Interviewer: Let's begin with the two chains. The target is the 50S ribosomal protein L7ae from unclassified Eubacteriales, and the sequence may be just one domain of it: MNKALGMIGLAKRAGKITSGEFLCEKTIKNGQSHLIIIAADISENAKKAILNACSNYGVEYIEFSSSAELGKAIGADSRMVISVNDENFKNAILSKIERIDE

Interviewer: The binder is a nanobody of 121 residues, and this is the starting design: EVQLVESGGGTVQPGGSLRLSCEVSGTISKIYALGWDRQAPGKQRELVATINSDGRTTYADSVKGRFAISRDKDKNTVYLEMNNLKPEDTAVYYCDVGFTRPGSGEIIRSWGQGTQVTVSS

The two are predicted to dock like this:
């Protein structure tokens, strides 16, 4: 199991995840979001909207995994966007993500 | 060190009931979520039920109305009451817990050794 996906799943079980474009945009705007995770297969229109919100409200984002894998990790079908609403889970998730070029 | 001990598994006929228990012991600071996953032979592991620190519960669609998760906060014990069991519920059931280590605050997700549930006529 990918350790980052496992940590995302735990964050969901702990009640610290919001998912879906509309609801994630709300968490960005209301200050609840600590990290936005965007599936690599997100549509251009959805990506533009969520990135604009992240930029305007100063919320960090990453592209990670696929909509199928993100959905499965949180017990859903597919999810293009998820919001991590807790700083400790943000750090735990980021620590598990393997990066080649930072 | 954290230990997760599952118990209560066994063999039962279709329509029967079982109650699983998982006791979480060891050096832990905070529990974020407790729950049960299961894995049938040749299949991927799946969520069965979970309860978070706020008492909110989540169930897989396949078990809704038949299974009930509960927690004893004083003992760090989570239970799964399984009713109206079906052959497709046959699997190894794993206690699945998210917690923090005292001191460091590191978030850890851990699973027990599992307990076998077999539903056969």
């Amino acid at each position: 199991m990918n350790k980052a996906l496992g940590m995302i799943g735990l964050a969901k079980r702990a009640g610290k995840i919001t998912s879906g474009e509309f609801l994630c945009e709300k968490t960005i705007k209301n200050g609840q979001s600590h990290l936005i995770i965007i599936a690599a297969d997100i549509s251009e229109n959805a990506k533009k909207a969520i990135l604009n919100a992240c930029s305007n409200y100063g919320v960090e984002y990453i592209e990670f995994s696929s909509s199928a894998e993100l959905g499965k990790a949180i017990g859903a079908d597919s999810r293009m966007v998820i919001s991590v609403n807790d700083e400790n889970f943000k750090n735990a998730i980021l620590s598990k993500i393997e990066r080649i070029d930072e | 060190e954290v230990q997760l001990v599952e118990s209560g598994g066994g063999t039962v006929q279709p329509g029967g009931s079982l109650r699983l228990s998982c006791e979480v012991s060891g050096t832990i600071s905070k529990i974020y979520a407790l729950g049960w996953d299961r894995q049938a032979p040749g299949k991927q592991r799946e969520l069965v039920a979970t309860i978070n620190s706020d008492g909110r519960t989540t169930y897989a669609d396949s078990v809704k109305g038949r299974f009930a998760i509960s927690r004893d906060k004083d003992k760090n014990t989570v239970y799964l009451e399984m009713n109206n069991l079906k052959p497709e519920d046959t699997a190894v059931y794993y206690c699945d817990v998210g917690f923090t280590r005292p001191g460091s605050g590191e978030i850890i997700r851990s699973w027990g050794q599992g307990t076998q549930v077999t539903v056969s006529s």

Interviewer: How does it sit on the target?

Designer: In the model, all three CDR loops face a patch made of the target's helices and nearby loops. Arg13 of the target is at the centre, touched by the binder's Ala33, Asp37, Thr50 and Asp96, with Asp37 and Asp96 forming salt bridges to it. To one side, the binder's Tyr32 and Ile107 cover greasy ground around the target's Phe89. The binder's Arg109 packs on the target's Leu10 but also brings its positive charge close to Arg13. Numbers simply count along each chain, not by an antibody scheme. Every structure, gain, loss and null result we discuss is a computed estimate, not a measurement.

Interviewer: I only have budget for variants that improve binding. The first trial is A33F, in CDR1. Does it qualify?

Designer: It qualifies; predicted binding goes up, and A33F joins the current lead. Ala33 touches only Arg13 of the target, while Phe33 reaches Leu10, Arg13 and Ala14. Nearby, the binder's Tyr32 gains an H-bond to Asp86, though a few outlying contacts disappear, including Gln44's H-bond to Lys72. The likely reason is size: a large aromatic ring covers more greasy surface than a methyl group.

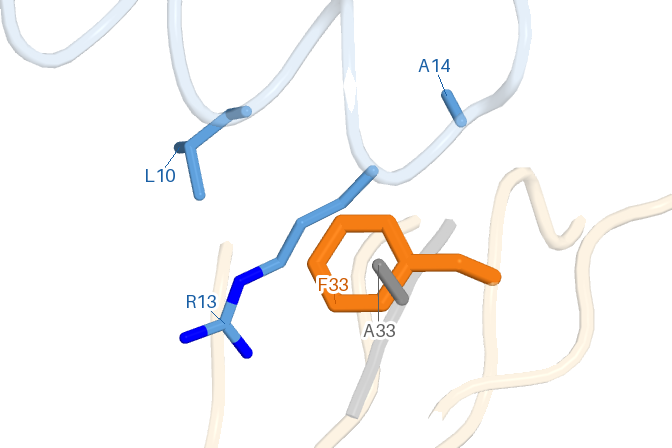
A33F in close-up, with the old side chain in gray, the new one in orange and the target's Leu10, Arg13 and Ala14 in blue. Each close-up shows one of several predicted models, with close polar atoms joined by dashes; some don't hold up in repeat predictions, and the text doesn't count them.

Interviewer: Next is R109K, in CDR3. Does it strengthen or weaken the complex with the target?

Designer: It strengthens it, by prediction, so Lys109 enters the current lead. The contacts don't explain why. Arg109 packs on the target's Leu10 and sits near Arg13, a like charge; Lys109 loses the packing and keeps the charge clash. Elsewhere, the binder's Thr50 gains an H-bond to Arg13, while Asp37 loses its salt bridge to the same residue.

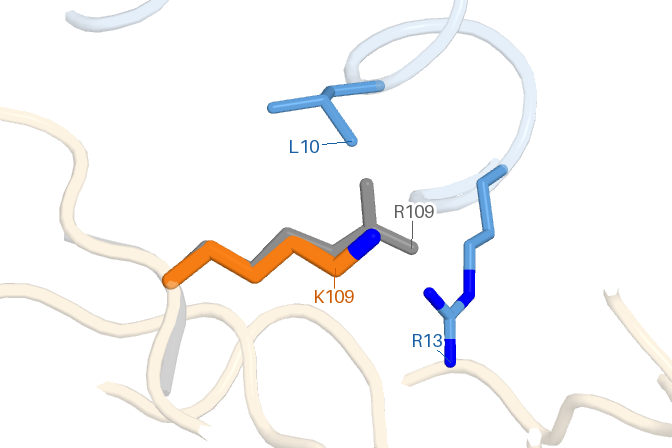
R109K in close-up, with the target's Leu10 and Arg13.

Interviewer: True or false: D96N, also in CDR3, makes the binder a weaker binder of the target.

Designer: True, it is predicted to become weaker, so Asp96 stays. Asp96 holds a salt bridge with the target's Arg13, and Asn96 hardly makes contact with it. The binder's Leu47 and Thr50 also lose contacts with Arg13. Asn is about the same size as Asp but has no charge, so the lost charge pairing is the probable cause.

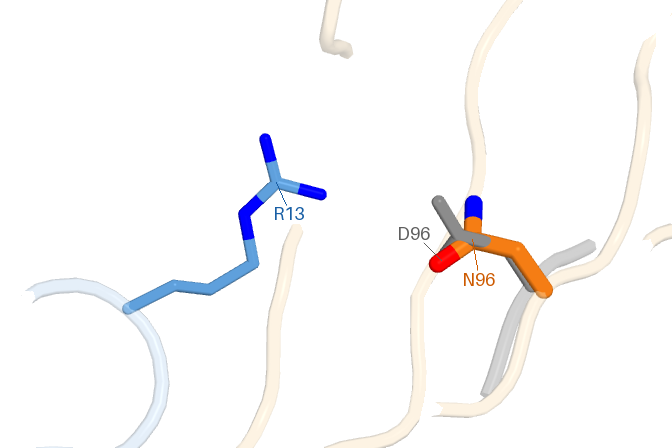
D96N in close-up, beside the target's Arg13.

Interviewer: The following trial is N52Y, in CDR2. Will it let the binder engage the target more strongly?

Designer: No, far less strongly, according to the prediction, and the current lead keeps Asn52. On paper the contacts look richer. Asn52 packs on the target's Ala14; Tyr52 still does, and its side chain adds an H-bond to the backbone of Arg13. Asp37 even regains its salt bridge, though Thr50 no longer packs on Arg13. Tyr is much bulkier than Asn, so crowding is a possible cause, but the contacts don't show it.

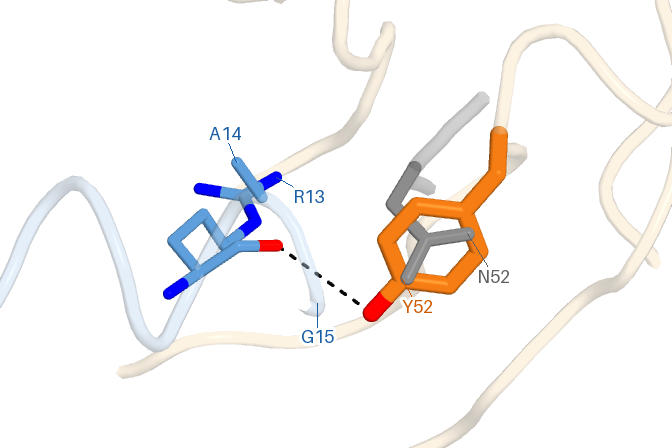
N52Y in close-up, with the target's Arg13, Ala14 and Gly15.

Interviewer: Now four swaps together: Y32V, F33L and L34Y in CDR1, plus D96N in CDR3. Explain what they do to the binding of the binder.

Designer: They impair it badly in the prediction, and none is kept. In the current lead, Tyr32 packs on the target's Ala14, Lys16, Asp86 and Phe89 and H-bonds to Asp86 and Asn88. Phe33 packs on Leu10, Arg13 and Ala14, Leu34 just grazes Arg13, and Asp96 holds its salt bridge there. With the four swaps, the model finds no placement it can trust, so there are no new contacts to read. Losing two aromatic rings and a charge may well contribute, but the trial can't say which swap does the harm.

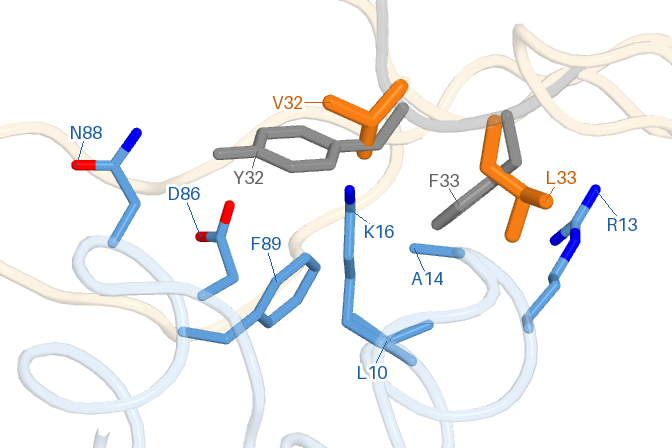
Y32V and F33L laid onto the earlier design's pose, with the target's Leu10, Arg13, Ala14, Lys16, Asp86, Asn88 and Phe89.

Interviewer: Here is a single swap, F33A. I only have budget for variants that improve binding, so does it qualify?

Designer: It doesn't; predicted binding goes down, and by a lot. Phe33 stays in the current lead. It covers the target's Leu10, Arg13 and Ala14, and with Ala33 the complex no longer settles into a reliable pose. The ring's greasy surface is probably what is missed, which agrees with the gain from A33F.

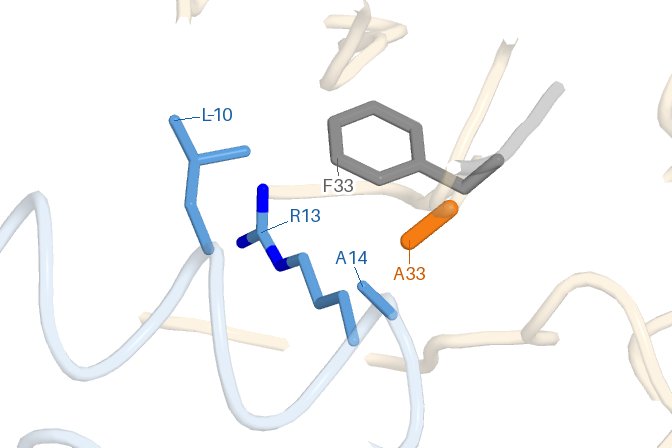
F33A in close-up, with the target's Leu10, Arg13 and Ala14.

Interviewer: Another group: T50W in CDR2, with G105Q, I107M and K109Q in CDR3. Does it strengthen or weaken the complex with the target?

Designer: It weakens it, with a large predicted drop, so the current lead is unchanged. Before the swaps, Thr50 packs on and H-bonds to the target's Arg13, Ile107 packs on Met7, Asn88 and Phe89, Lys109 sits near Arg13, and Gly105 only brushes Asn88. Afterwards, no dependable pose emerges. Trp is far larger than Thr, so crowding at position 50 is one possibility, but the four swaps can't be separated.

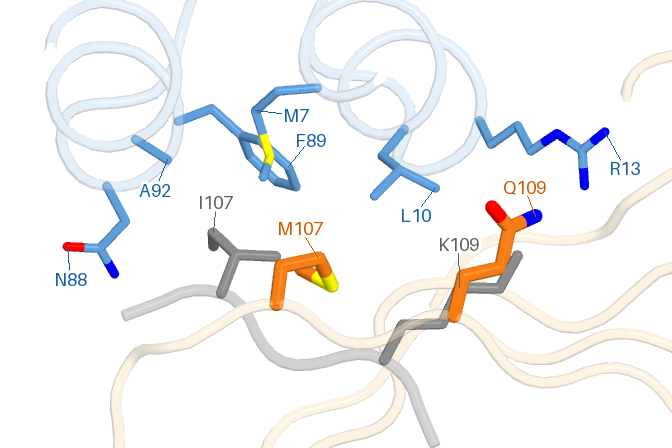
I107M and K109Q in close-up, with the target's Met7, Leu10, Arg13, Asn88, Phe89 and Ala92.

Interviewer: True or false: T50Q makes the binder a weaker binder of the target.

Designer: True, it is predicted to become much weaker, and Thr50 remains. Yet Gln50 keeps the packing and the H-bond to the target's Arg13, and its side chain adds another to that residue's backbone. The only listed loss is Leu47's packing on Arg13. The contact list therefore doesn't account for the size of the drop; Gln's greater length may suit this spot poorly.

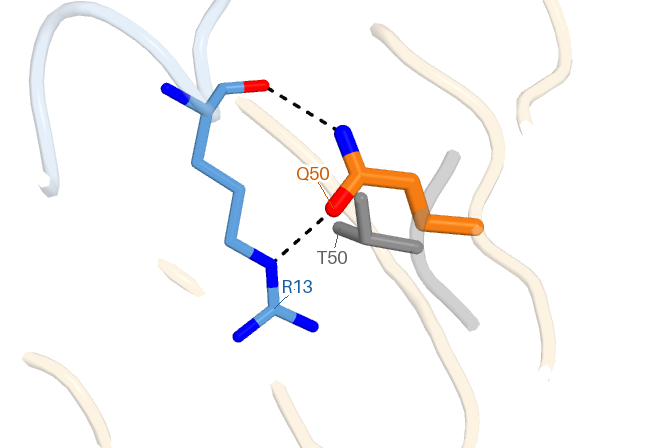
T50Q in close-up, next to the target's Arg13.

Interviewer: Back to CDR3 for I107L. Will it let the binder engage the target more strongly?

Designer: No, the prediction is much less strongly, so Ile107 stays in the current lead. Ile107 packs on the target's Met7, Asn88 and Phe89. Leu107 keeps the last two and picks up Ala92, but lets go of Met7. The two side chains have the same atoms, branched at different points, so shape is the likely issue.

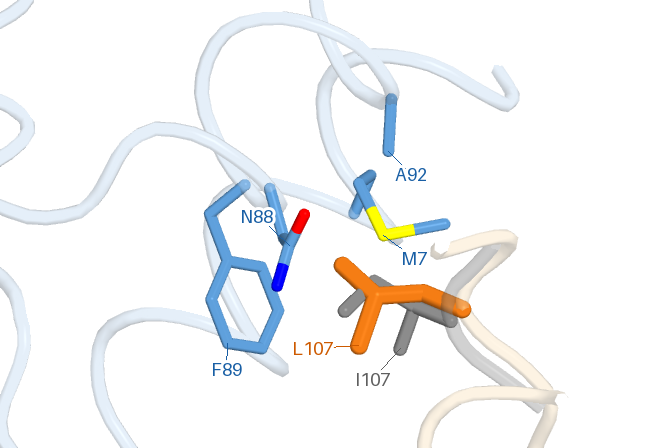
I107L in close-up, with the target's Met7, Asn88, Phe89 and Ala92.

Interviewer: Explain what T50E does to the binding of the binder.

Designer: It is predicted to impair binding severely, so Thr50 stays again. Glu50 trades Thr50's H-bond for a salt bridge with the target's Arg13 and still packs on it, while Leu47 loses its packing there. An added charge pair would normally sound helpful, so the contacts don't explain the result. Like Gln, Glu is longer than Thr, and that may be the shared problem.

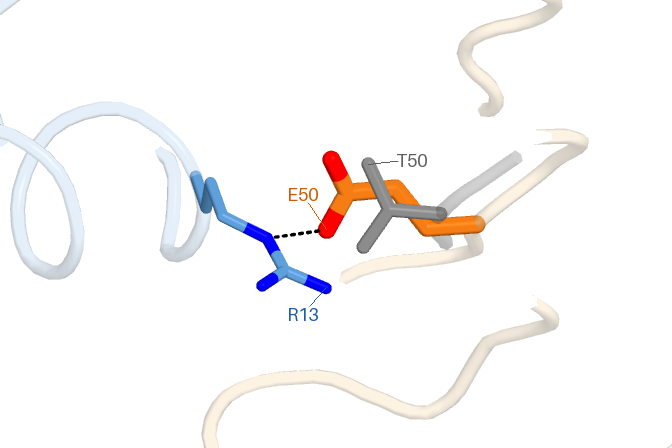
T50E in close-up, next to the target's Arg13.

Interviewer: Four swaps again: F33A in CDR1, with G98L, I107L and K109Q in CDR3. I only have budget for variants that improve binding. Do they qualify?

Designer: They don't; predicted binding goes down, and the current lead stands. Ala33 touches only the target's Arg13, losing Leu10 and Ala14. Leu98 packs on Leu10, where Gly98 has no steady contact. Leu107 gives up Met7, Gln109 makes only slight contact with Leu10 and Arg13, and Thr50 loses its H-bond to Arg13. The new Leu probably doesn't replace the greasy surface lost with Phe33, though the group hides each swap's share.

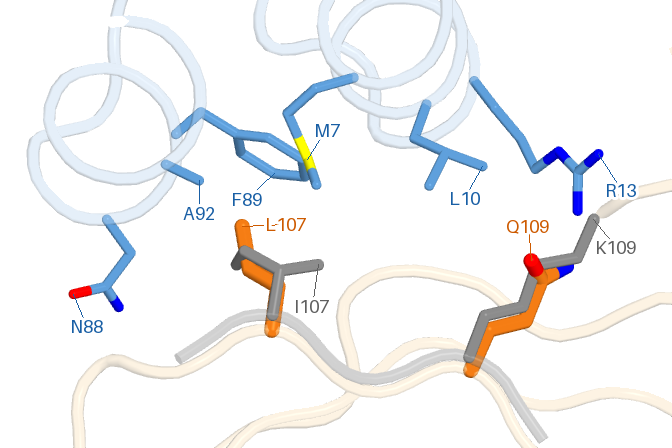
I107L and K109Q in close-up, with the target's Met7, Leu10, Arg13, Asn88, Phe89 and Ala92.

Interviewer: The next group is Y32W in CDR1, with D96N, G105S and K109Q in CDR3. Does it strengthen or weaken the complex with the target?

Designer: It strengthens it, in the prediction, and all four swaps enter the current lead. Trp32 packs on the target's Asp86, Asn88 and Phe89, giving up Tyr32's H-bonds and its contacts with Ala14 and Lys16. Asn96 replaces Asp96's salt bridge to Arg13 with an H-bond, while Asp37 regains a salt bridge there and Thr50 loses its H-bond. Ser105 has no steady contact. Gln109 packs on Leu10 and, being neutral, removes a like charge near Arg13, which may help. No single swap can claim the gain, and D96N alone looked harmful in the earlier lead.

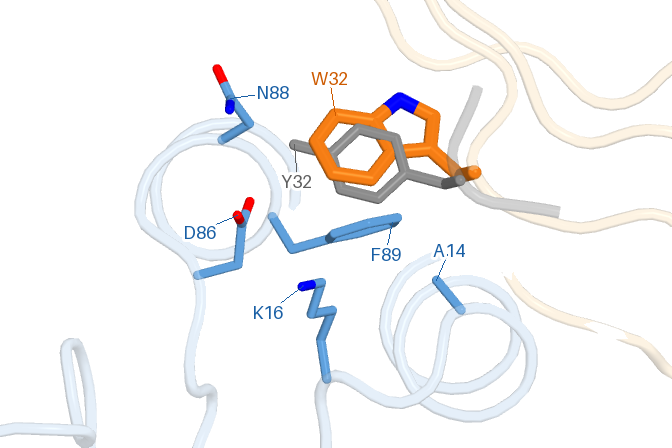
Y32W in close-up, with the target's Ala14, Lys16, Asp86, Asn88 and Phe89.

Interviewer: From that lead, take W32Y and F33Y in CDR1 with N96Q and I107L in CDR3. True or false: together they make the binder a weaker binder of the target.

Designer: True, it becomes much weaker by prediction, and the current lead holds. Trp32 and Ile107 both pack on the target's Asn88 and Phe89, Ile107 also on Met7, Phe33 on Leu10, Arg13 and Ala14, and Asn96 H-bonds to Arg13. The swapped version gives no pose worth reading. I107L is a plausible contributor, given its earlier result alone, but the others can't be judged here.

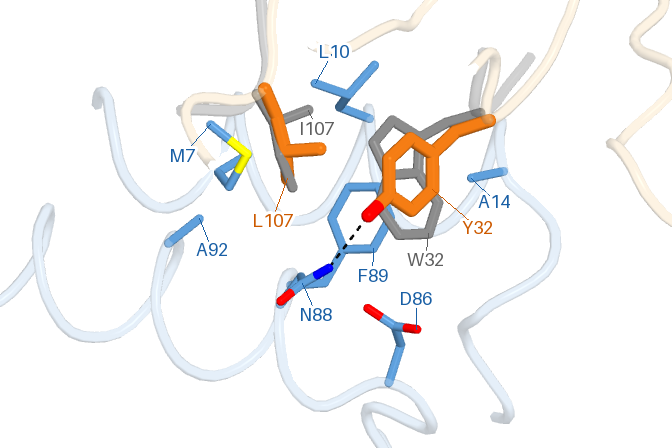
W32Y and I107L in close-up, with the target's Met7, Leu10, Ala14, Asp86, Asn88, Phe89 and Ala92.

Interviewer: Then W32K by itself. Will it let the binder engage the target more strongly?

Designer: No, far less strongly, as predicted, so Trp32 stays. Trp32 packs on the target's Asp86, Asn88 and Phe89; Lys32 keeps only Phe89. A slim, charged chain probably can't replace the broad aromatic surface, even with the negative Asp86 nearby.

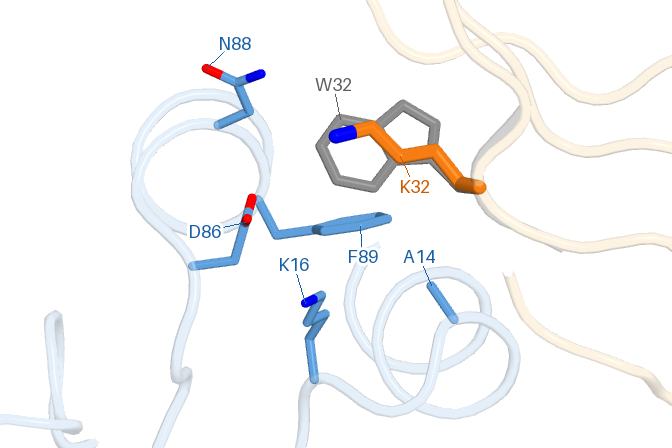
W32K in close-up, with the target's Ala14, Lys16, Asp86, Asn88 and Phe89.

Interviewer: And the opposite charge, W32E? Explain what it does to the binding of the binder.

Designer: It impairs binding heavily in the prediction, and Trp32 is retained. The model can't place the Glu32 version with any certainty, so only the old contacts with the target's Asp86, Asn88 and Phe89 can be read. Since Lys and Glu both fail here, losing the aromatic ring is a likelier cause than the sign of the charge.

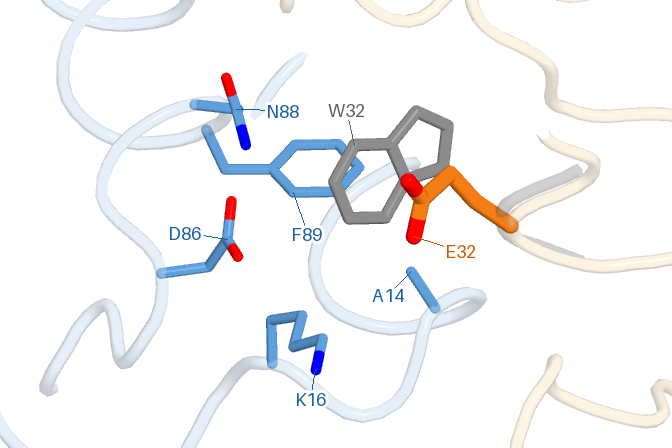
W32E laid onto the earlier design's pose, with the target's Ala14, Lys16, Asp86, Asn88 and Phe89.

Interviewer: I107L comes up once more, alone but in the current lead with Trp32. I only have budget for variants that improve binding. Does it qualify?

Designer: It doesn't; predicted binding goes down sharply, and Ile107 stays. Leu107 keeps the target's Phe89 and gains Leu10, but loses Met7 and Asn88. Trp32 shifts too, trading Asn88 for Ala14. As before, the different branching seems to suit this pocket less well, and Met7 is again the contact lost.

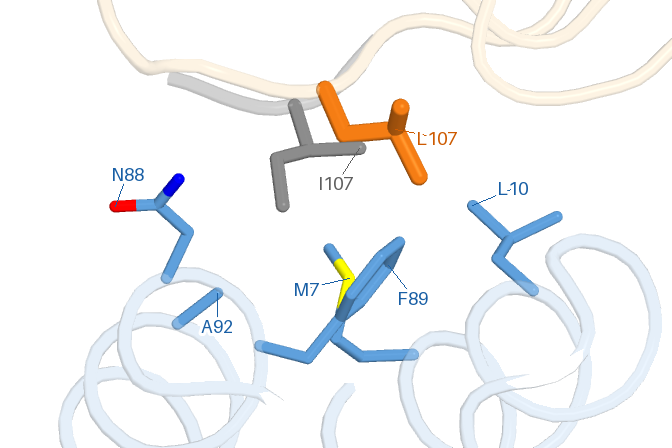
I107L in close-up, with the target's Met7, Leu10, Asn88, Phe89 and Ala92.

Interviewer: So which design comes out best?

Designer: The lead that carries Y32W, A33F, D96N, G105S and, at position 109, Arg changed first to Lys and then to Gln. It is predicted to bind far better than the start, with a confidently modelled interface. Its sequence is: EVQLVESGGGTVQPGGSLRLSCEVSGTISKIWFLGWDRQAPGKQRELVATINSDGRTTYADSVKGRFAISRDKDKNTVYLEMNNLKPEDTAVYYCNVGFTRPGSSEIIQSWGQGTQVTVSS

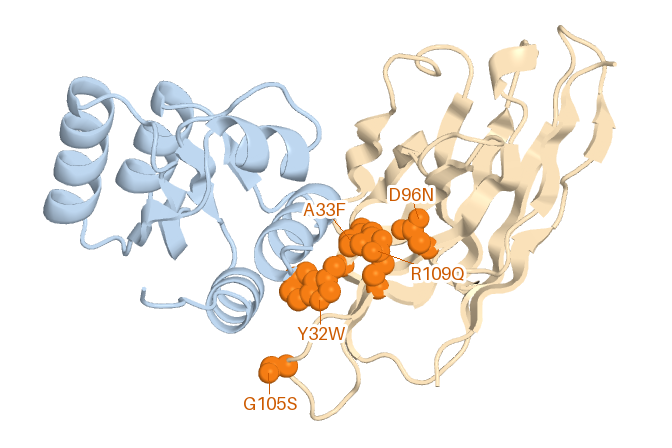
The whole final complex, with the target in pale blue, the binder in pale orange and the side chains that differ from the start as orange spheres.

Interviewer: What does this target want from a binder?

Designer: The predictions favor broad, greasy contact on both sides of the target's Arg13, with modest polar partners around Arg13 itself. At position 33, they favor Phe over Ala, to cover Leu10 and Ala14; Leu and Tyr appear only in losing groups, so they remain unsettled. At 32, they favor an aromatic side chain against Asp86, Asn88 and Phe89, and disfavor Lys and Glu. Trp sits in the best design, but its edge over Tyr is never isolated.

At 107, they favor Ile, and Leu does much worse alone in two different leads. At 50 and 52, they favor keeping the compact Thr and Asn: Gln or Glu at 50 and Tyr at 52 all score far worse despite keeping or adding contacts with Arg13. An extra H-bond or salt bridge is therefore no guarantee of a better design.

Position 96 depends on its surroundings: Asp beats Asn in the earlier lead, yet Asn belongs to the best design, where Asp37 supplies a salt bridge to Arg13. At 109, Lys improves on Arg, and neutral Gln is in the best design but also in losing groups. Avoiding a positive charge beside Arg13 is thus reasonable, not proven.